# A nanobody against a bacterial DNA repair methyltransferase

How does a binder grip a surface where greasy side chains, positive charges and exposed backbone lie side by side? The hydrophobic groups favor burial, while the polar ones give up their water most readily when offered a partner. That is the problem posed by this helix-and-loop site on a bacterial methylated-DNA--[protein]-cysteine S-methyltransferase.

The target: MKKYPPFYQKAWKACMTIPPGQTRSYKWLAARAGNPKAARAAAIAMKNNPFAPLVPCHRVIRSDGSLGGYSGPGGIKRKMRLLRKESQRKKSNQ

The starting nanobody: QVQLVESGGGLVQVGGSLRLSCVVSGSTISGKLMGWYRQAPGKRREMVADILNKDYIEYAGSVKGRFTISRDNAKKTSYLQMNNVKPEDTGVYYCRLIPFRVYWGQGTQVTVSS

Predicted complex (target, then binder):
């Protein structure tokens, strides 16, 4: 992690704090990483995440609540399935 | 703020059809993951169908070929078309939305009678 830009490191560490069954925006992530106006840079950090699945980038979505852009043929489909599975776990905590 | 209201439930004969609706208020639905779940008496709530858009739809194996999920983003509504219903389809059907947290509706009862 040390060889990456400090902003990326902070963004990845903030991403690791998102619990299963919850999501946060790229704007939230940018603010937690120390630059609340850098939502696009936070999105690039998630796209270039070298630590999946330890850094759970599937839990980061757009500020309007949409799942975000298409990152490849399996990308958005995998994001959908992971979020669905995590939403079912949250039912057990009732 | 965000609310999901299911409707269209009721009594339906085995082999019959029923259309459920889920209207979302307090949020847009475009680009967000919506789904339908059901809970029969004495059973856990189970996934029935998930939809992101026309290209990303998933069904439980038990309903594949019989149920169709759809959405109308302008009306902030998701639909579940239930065809060829079976007694095991009886239960409370819940709509679910995933933005930043999971939102659930109150549920609508579907009862399949022989």
């Amino acid at each position: 992690m040390k060889k990456y830009p400090p902003f990326y490191q902070k963004a990845w560490k903030a991403c690791m704090t998102i619990p299963p069954g919850q999501t946060r925006s790229y704007k939230w992530l940018a603010a937690r990483a120390g630059n609340p106006k850098a939502a696009r840079a936070a999105a690039i950090a998630m796209k270039n995440n070298p630590f999946a699945p330890l850094v759970p980038c599937h839990r980061v979505i757009r500020s309007d609540g949409s799942l975000g852009g298409y990152s490849g043929p399996g990308g958005i489909k995998r994001k959908m399935r992971l979020l669905r599975k995590e939403s079912q776990r949250k039912k057990s905590n009732q | 703020q965000v609310q999901l209201v299911e409707s269209g439930g009721g009594l339906v004969q085995v082999g019959g059809s029923l259309r459920l609706s889920c209207v979302v208020s307090g949020s847009t639905i475009s680009g967000k993951l919506m789904g339908w779940y059901r809970q029969a008496p004495g059973k856990r709530r189970e996934m029935v169908a998930d939809i992101l858009n026309k290209d990303y739809i998933e069904y439980a194996g038990s309903v594949k070929g019989r149920f169709t999920i759809s959405r109308d983003n302008a009306k902030k509504t998701s639909y579940l078309q239930m065809n060829n219903v079976k007694p095991e389809d009886t239960g409370v059907y819940y709509c679910r939305l995933i933005p930043f947290r999971v939102y659930w509706g109150q549920g609508t009862q579907v009862t399949v009678s022989s």

All structures and binding effects here come from a predictive model, with no laboratory measurement behind them. Residues are numbered sequentially along each chain, without an antibody numbering scheme. Each mutant is made from, and compared with, the best design so far.

## CDR1 and CDR2

We begin with Leu52→Tyr + Tyr56→Glu. The binder's Leu52 rests on the target's Leu67, Ile76 and Met80, and Tyr56 on Ile76, Lys77 and Met80. The mutant ranks worse and has no reliable pose. Bulk at 52 or charge at 56 could disturb this largely hydrophobic patch.

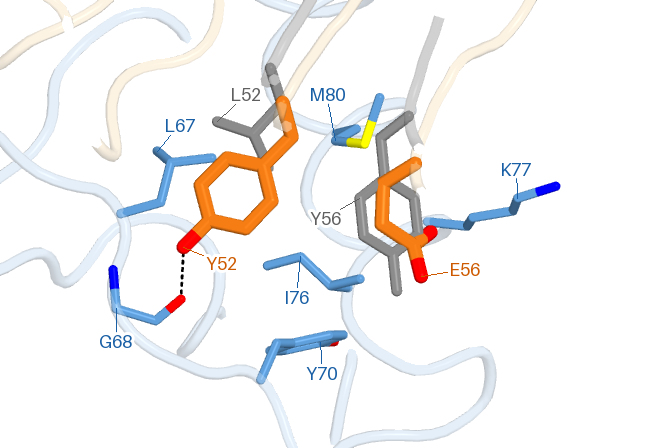
Leu52→Tyr + Tyr56→Glu near the target's Leu67, Ile76 and Met80, with old side chains gray, new ones orange and target residues blue. Dashes in these pictures mark polar contacts in a single prediction; some don't hold up in repeat predictions, and the text doesn't count them.

Next comes Gly31→Ile, where the binder makes a backbone-to-backbone hydrogen bond with the target's Leu67. It ranks far worse, and the model cannot place it confidently. A branched side chain may not fit where two backbones approach so closely.

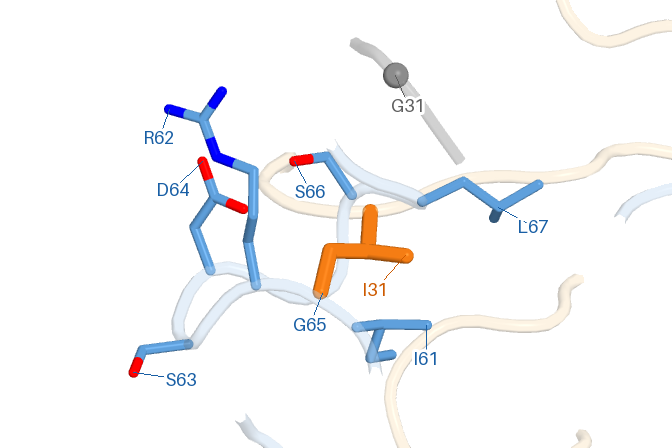
Gly31→Ile, laid onto the earlier pose beside target residues Ile61 through Leu67.

Lys32→Leu + Tyr56→Arg replaces that tyrosine along with a lysine that hydrogen-bonds to the backbone of the target's Asp64 and lies against Gly65. This ranks far worse, with an uncertain pose. Leucine's side chain cannot hydrogen-bond, and arginine might repel the target's Lys77.

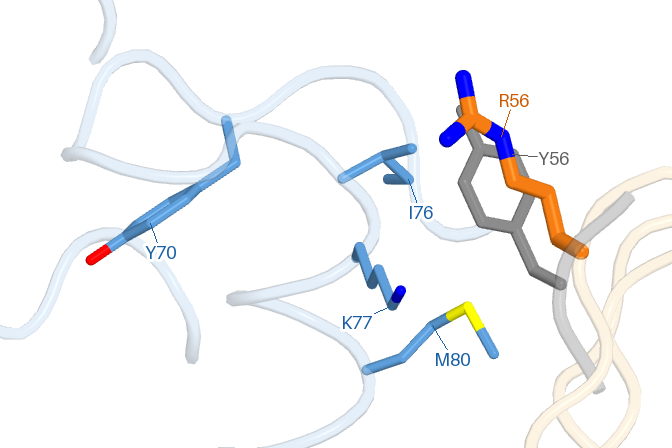
Tyr56→Arg near the target's Ile76, Lys77 and Met80.

Asp50→Ser alters the binder's salt-bridge partner for the target's Arg84. The result ranks far worse. No dependable pose emerges, suggesting that this charge pair helps locate the nanobody.

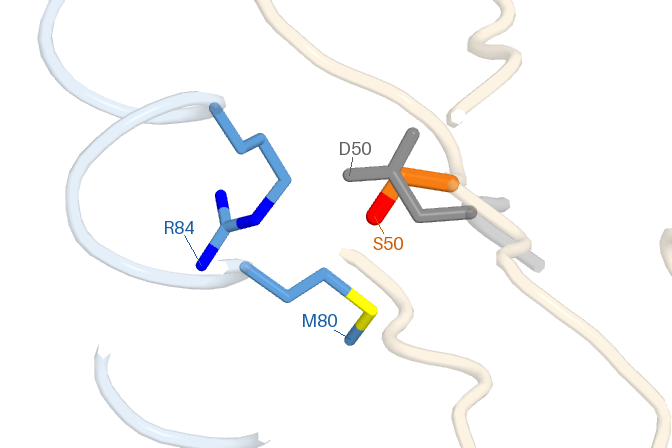
Asp50→Ser beside the target's Met80 and Arg84.

## CDR3 and the two sides of the site

Now take Tyr56→Asn + Ile98→Gln, pairing the tyrosine on the target's Ile76, Lys77 and Met80 with an isoleucine on its Leu83. The mutant ranks far better and becomes the best design so far. Asn56 retains Ile76 and Lys77, while Gln98 keeps Leu83 and hydrogen-bonds to its backbone. Adding a polar bond without losing that packing may help, though this mutant cannot divide the credit.

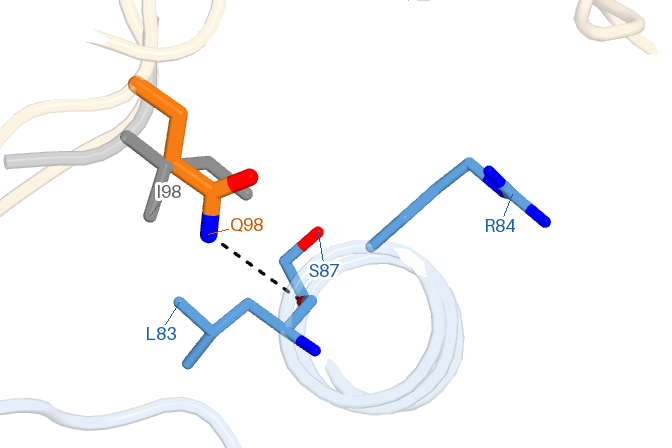
Ile98→Gln beside the target's Leu83, Arg84 and Ser87.

In Lys32→Thr + Phe100→Tyr, the lysine starts out touching the target's Asp64, Gly65 and Ser66, and the phenylalanine sits among Thr23, Arg24, Ser25, Ile61, Ser63 and Gly65. The pair ranks far worse. Tyr100 hydrogen-bonds to the target's backbone at Arg62 and Ser63, but Thr32 only grazes the loop, probably too short to reach Asp64.

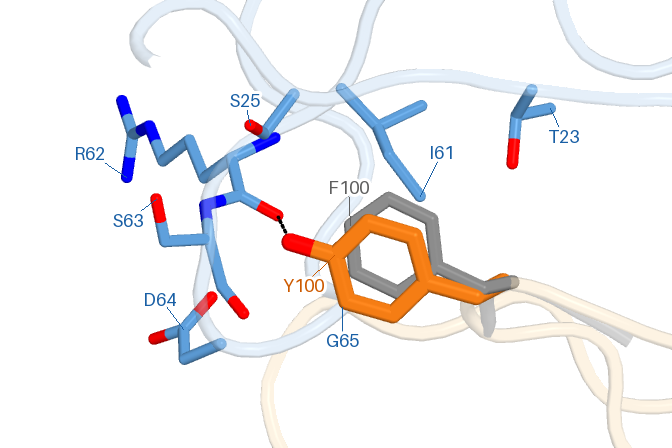
Phe100→Tyr among the target's Thr23, Ser25, Ile61, Arg62 and Ser63.

What about Phe100→Tyr alone, in that same niche? It ranks worse. The tyrosine hydrogen-bonds with the target's Thr23 and Ser63 but no longer packs against Thr23, Arg24 or Ser25, so the hydroxyl seems to cost the ring its fit. The milder drop also suggests that Thr32 did harm of its own.

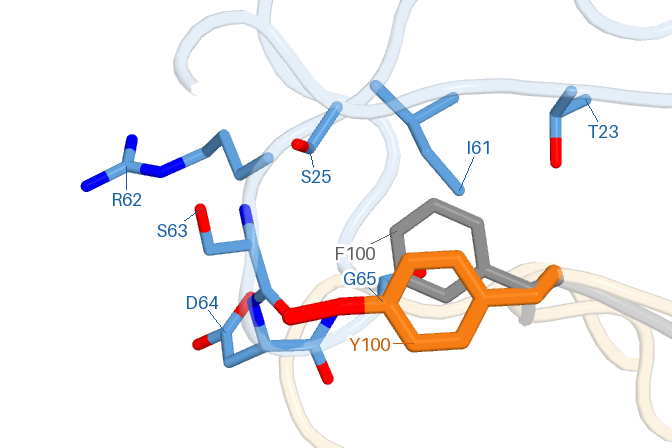
Phe100→Tyr alone, near the target's Thr23, Ile61, Ser63 and Gly65.

Lys32→Asn changes only the lysine bonded to the target's Asp64 backbone. This one ranks far worse. Asn32 bonds to the backbone of Ser66 instead, and the packing on the loop disappears. Lysine's reach, and perhaps its charge near an aspartate, appear to matter.

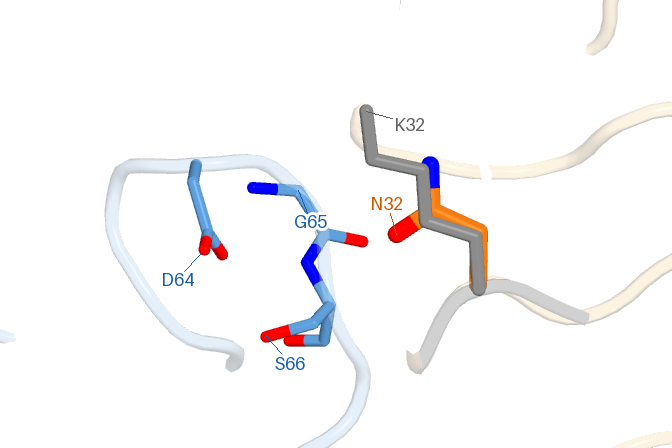
Lys32→Asn beside the target's Asp64, Gly65 and Ser66.

Asp50→Glu + Leu52→Ile makes conservative changes at the bridge to the target's Arg84 and the contact with its Leu67, Ile76 and Met80. The mutant ranks worse. Both new residues keep those partners, so the contacts leave the drop unexplained.

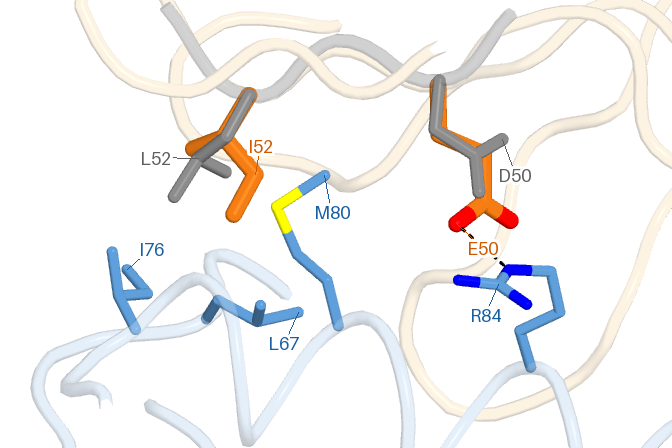
Asp50→Glu + Leu52→Ile facing the target's Leu67, Ile76, Met80 and Arg84.

Gln98→Ile + Phe100→Tyr revisits the glutamine bonded to the target's Leu83 and the ring between its loops. Together they rank far worse. Tyr100 again bonds to Ser63, while Ile98 touches Leu83 without a hydrogen bond. Since the tyrosine alone costs less, glutamine probably contributes at 98.

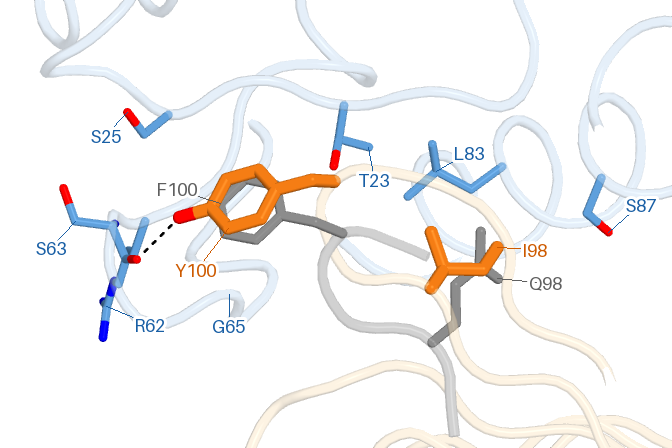
Gln98→Ile + Phe100→Tyr with the target's Thr23, Ser63, Leu83 and Ser87.

## The helical face

Asp50→Lys + Asn56→Asp reverses the charge facing the target's Arg84 and adds one where asparagine meets Ile76 and Lys77. It ranks far worse, without a trustworthy pose. Repulsion between Lys50 and Arg84 is a likely cause, though Asp56 may share the blame.

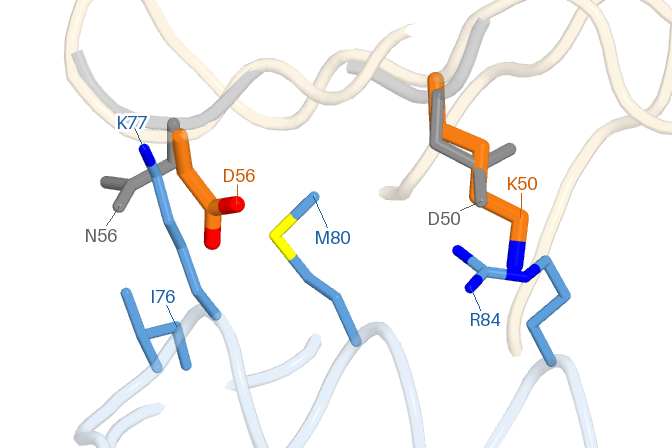
Asp50→Lys + Asn56→Asp, laid onto the earlier pose near the target's Ile76, Lys77 and Arg84.

Leu33→Gln + Asn56→Thr changes a leucine resting on the target's Met80 and the same asparagine. The ranking is worse, although Gln33 bonds to Met80's backbone and Thr56 adds a Met80 contact. The binder's Leu52 loses Met80, and its Arg44 comes near the target's Lys90. That meeting of like charges, or polarity at 33, may outweigh the gains.

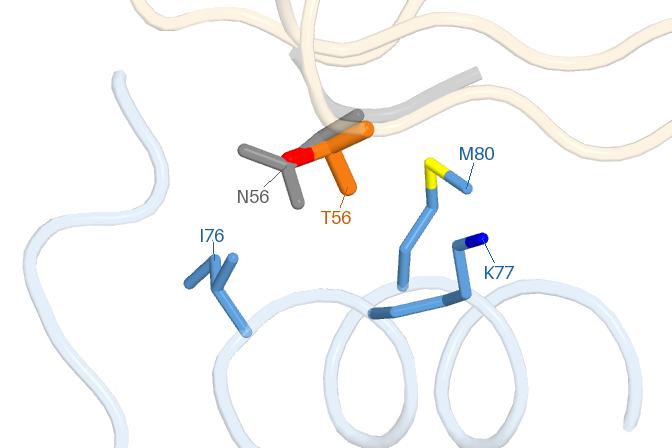
Asn56→Thr near the target's Ile76, Lys77 and Met80.

Leu52→Gly removes the side chain lying on the target's Leu67, Ile76 and Met80. The mutant ranks better and is carried forward. Gly52 makes little contact, but the binder's Leu33 now reaches Leu67, and its Asn53 bonds to the backbone of the target's Gly68. Extra room or flexibility apparently lets these neighbors settle in.

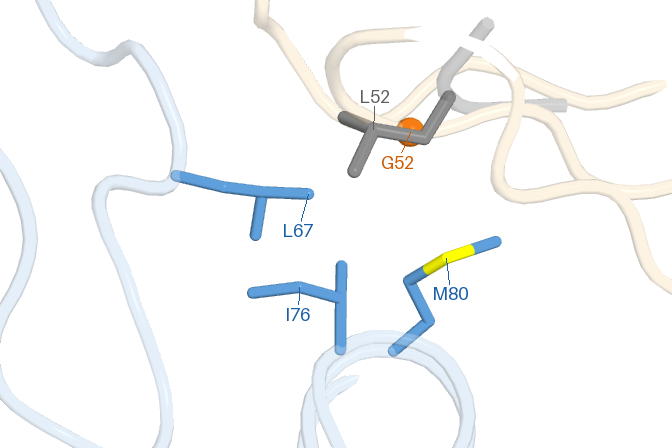
Leu52→Gly opposite the target's Leu67, Ile76 and Met80.

## Where helix meets loop

Leu33→Tyr + Pro99→Leu replaces a leucine on the target's Leu67 and Met80 and a proline on its Gly65. This combination ranks worse. Tyr33 adds Leu83 and bonds to Met80's backbone, and the backbone of Leu99 bonds to Thr23. However, the binder's Gln98 loses its hydrogen bond and Phe100 its packing on Thr23, so CDR3 may be displaced.

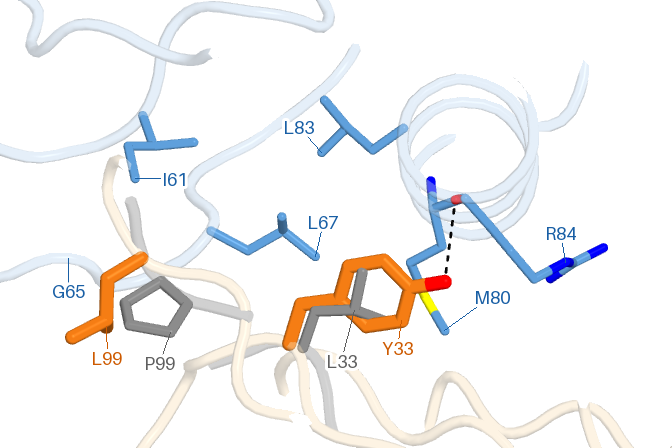
Leu33→Tyr + Pro99→Leu near the target's Gly65, Leu67, Met80 and Leu83.

Leu33→Phe + Pro99→Thr starts from those same contacts. It ranks better, giving a new best design so far. Phe33 spreads over the target's Leu67, Met80, Leu83 and Arg84, while Thr99 keeps Gly65 and bonds through its backbone to Thr23. Broader packing without a hydroxyl to accommodate is a plausible reason, but neither change is tested alone.

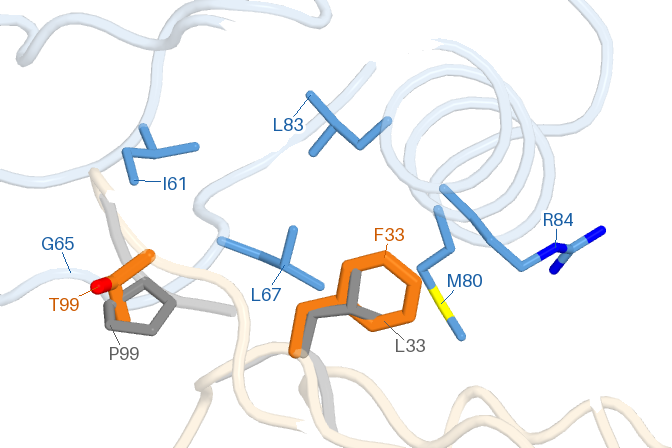
Leu33→Phe + Pro99→Thr near the target's Gly65, Leu67, Met80 and Leu83.

Thr99→Lys + Phe100→Lys alters the threonine bonded to the target's Thr23 and the ring packed from Thr23 across to Gly65. The mutant ranks far worse, and its placement is uncertain. Losing the ring while adding positive charges near the target's Arg24 and Arg62 could explain this.

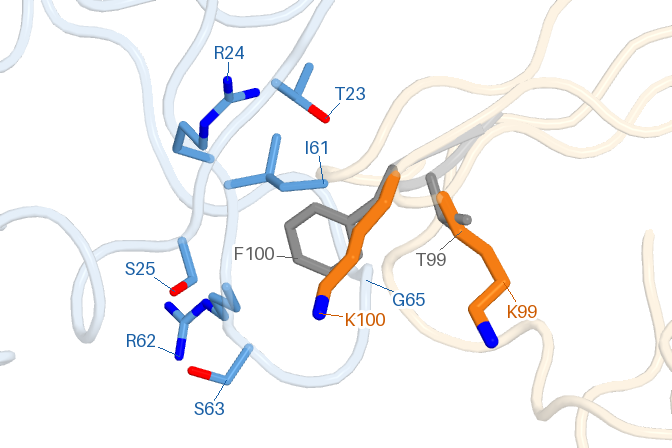
Thr99→Lys + Phe100→Lys, laid onto the earlier pose near the target's Thr23, Arg24 and Arg62.

Gly31→Glu + Gly52→Asn gives side chains to the glycine bonded to the target's Leu67 and the one brushing Leu67 and Met80. The outcome ranks far worse. Glu31 keeps the backbone bond and Asn52 packs on both residues, yet the binder's Asn53 loses Gly68, Asn56 loses Lys77 and Gln98 loses Leu83. Crowding at either position may shift the interface.

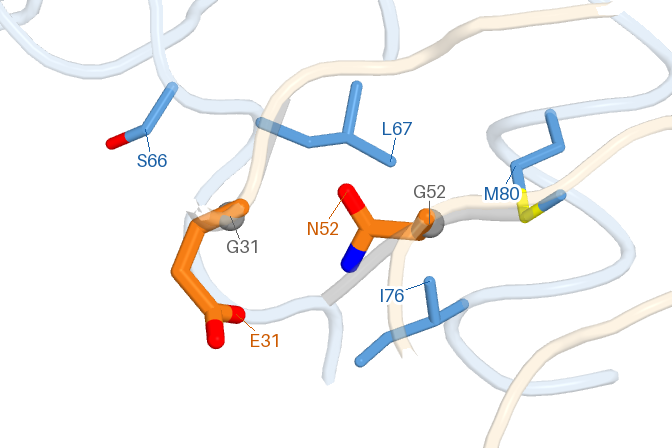
Gly31→Glu + Gly52→Asn beside the target's Ser66, Leu67, Ile76 and Met80.

Asn56→Ser + Phe100→Glu changes the asparagine on the target's Ile76 and Lys77 and the ring between its loops. It ranks worse. Ser56 only skims the helix and Glu100 scarcely meets Thr23 and Ile61, so lost packing is the likely cost.

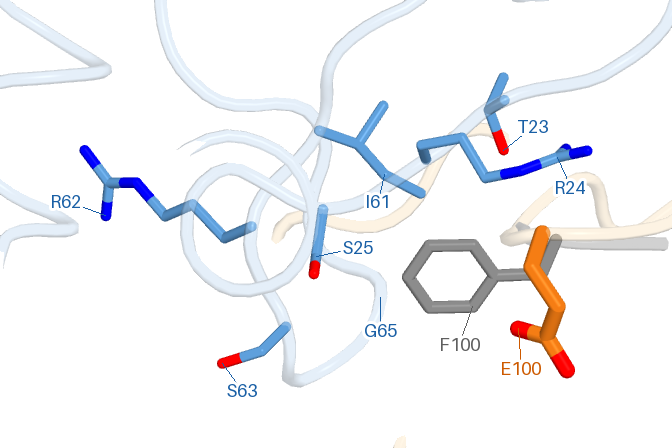
Phe100→Glu near the target's Thr23, Arg24, Ile61 and Arg62.

Arg96→Tyr replaces an arginine that hydrogen-bonds to the target's Ser87. This mutant ranks far worse. Tyr96 makes only glancing contact with Arg84, suggesting that a rigid ring cannot reproduce arginine's long polar reach.

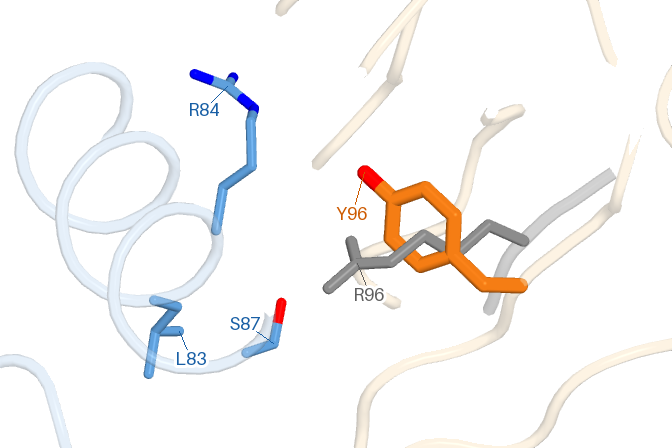
Arg96→Tyr beside the target's Leu83, Arg84 and Ser87.

## The interface as a whole

The best design overall carries Leu33→Phe + Leu52→Gly + Tyr56→Asn + Ile98→Gln + Pro99→Thr. It ranks far better than the start, and its interface is predicted with confidence.

Its sequence: QVQLVESGGGLVQVGGSLRLSCVVSGSTISGKFMGWYRQAPGKRREMVADIGNKDNIEYAGSVKGRFTISRDNAKKTSYLQMNNVKPEDTGVYYCRLQTFRVYWGQGTQVTVSS

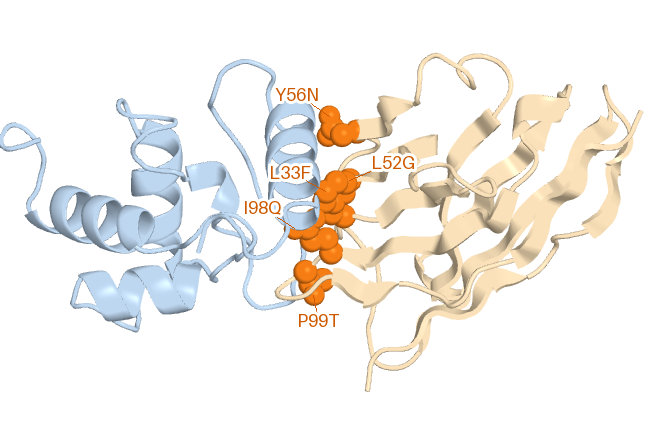
The final complex, with the target pale blue, the binder pale orange and the changed side chains as orange spheres.

Along the target's loops, the predictions favor glycine at binder position 31 for backbone pairing with Leu67, lysine at 32 to reach Asp64, and phenylalanine at 100 between Ser25 and Ile61. On the helical side, they favor aspartate at 50 opposite Arg84, arginine at 96 for Ser87, and glutamine at 98 against Leu83. The binder's Glu58 also pairs with the target's Arg81, though it is never varied.

Over the hydrophobic patch, the preferred arrangement is phenylalanine at 33 with glycine at 52, leaving room for Asn53 to meet the target's Gly68. Asparagine at 56 and threonine at 99 belong to that design too, but like Phe33 they are supported only by paired changes.

The predictions argue against bulk at 31 and 52, shorter residues at 32, loss of the acid at 50, and a hydroxyl or charge at 100. Charge at 56 is also suspect, though always tested with another change. On this target, an extra hydrogen bond is not expected to improve binding if it unsettles the packing around it.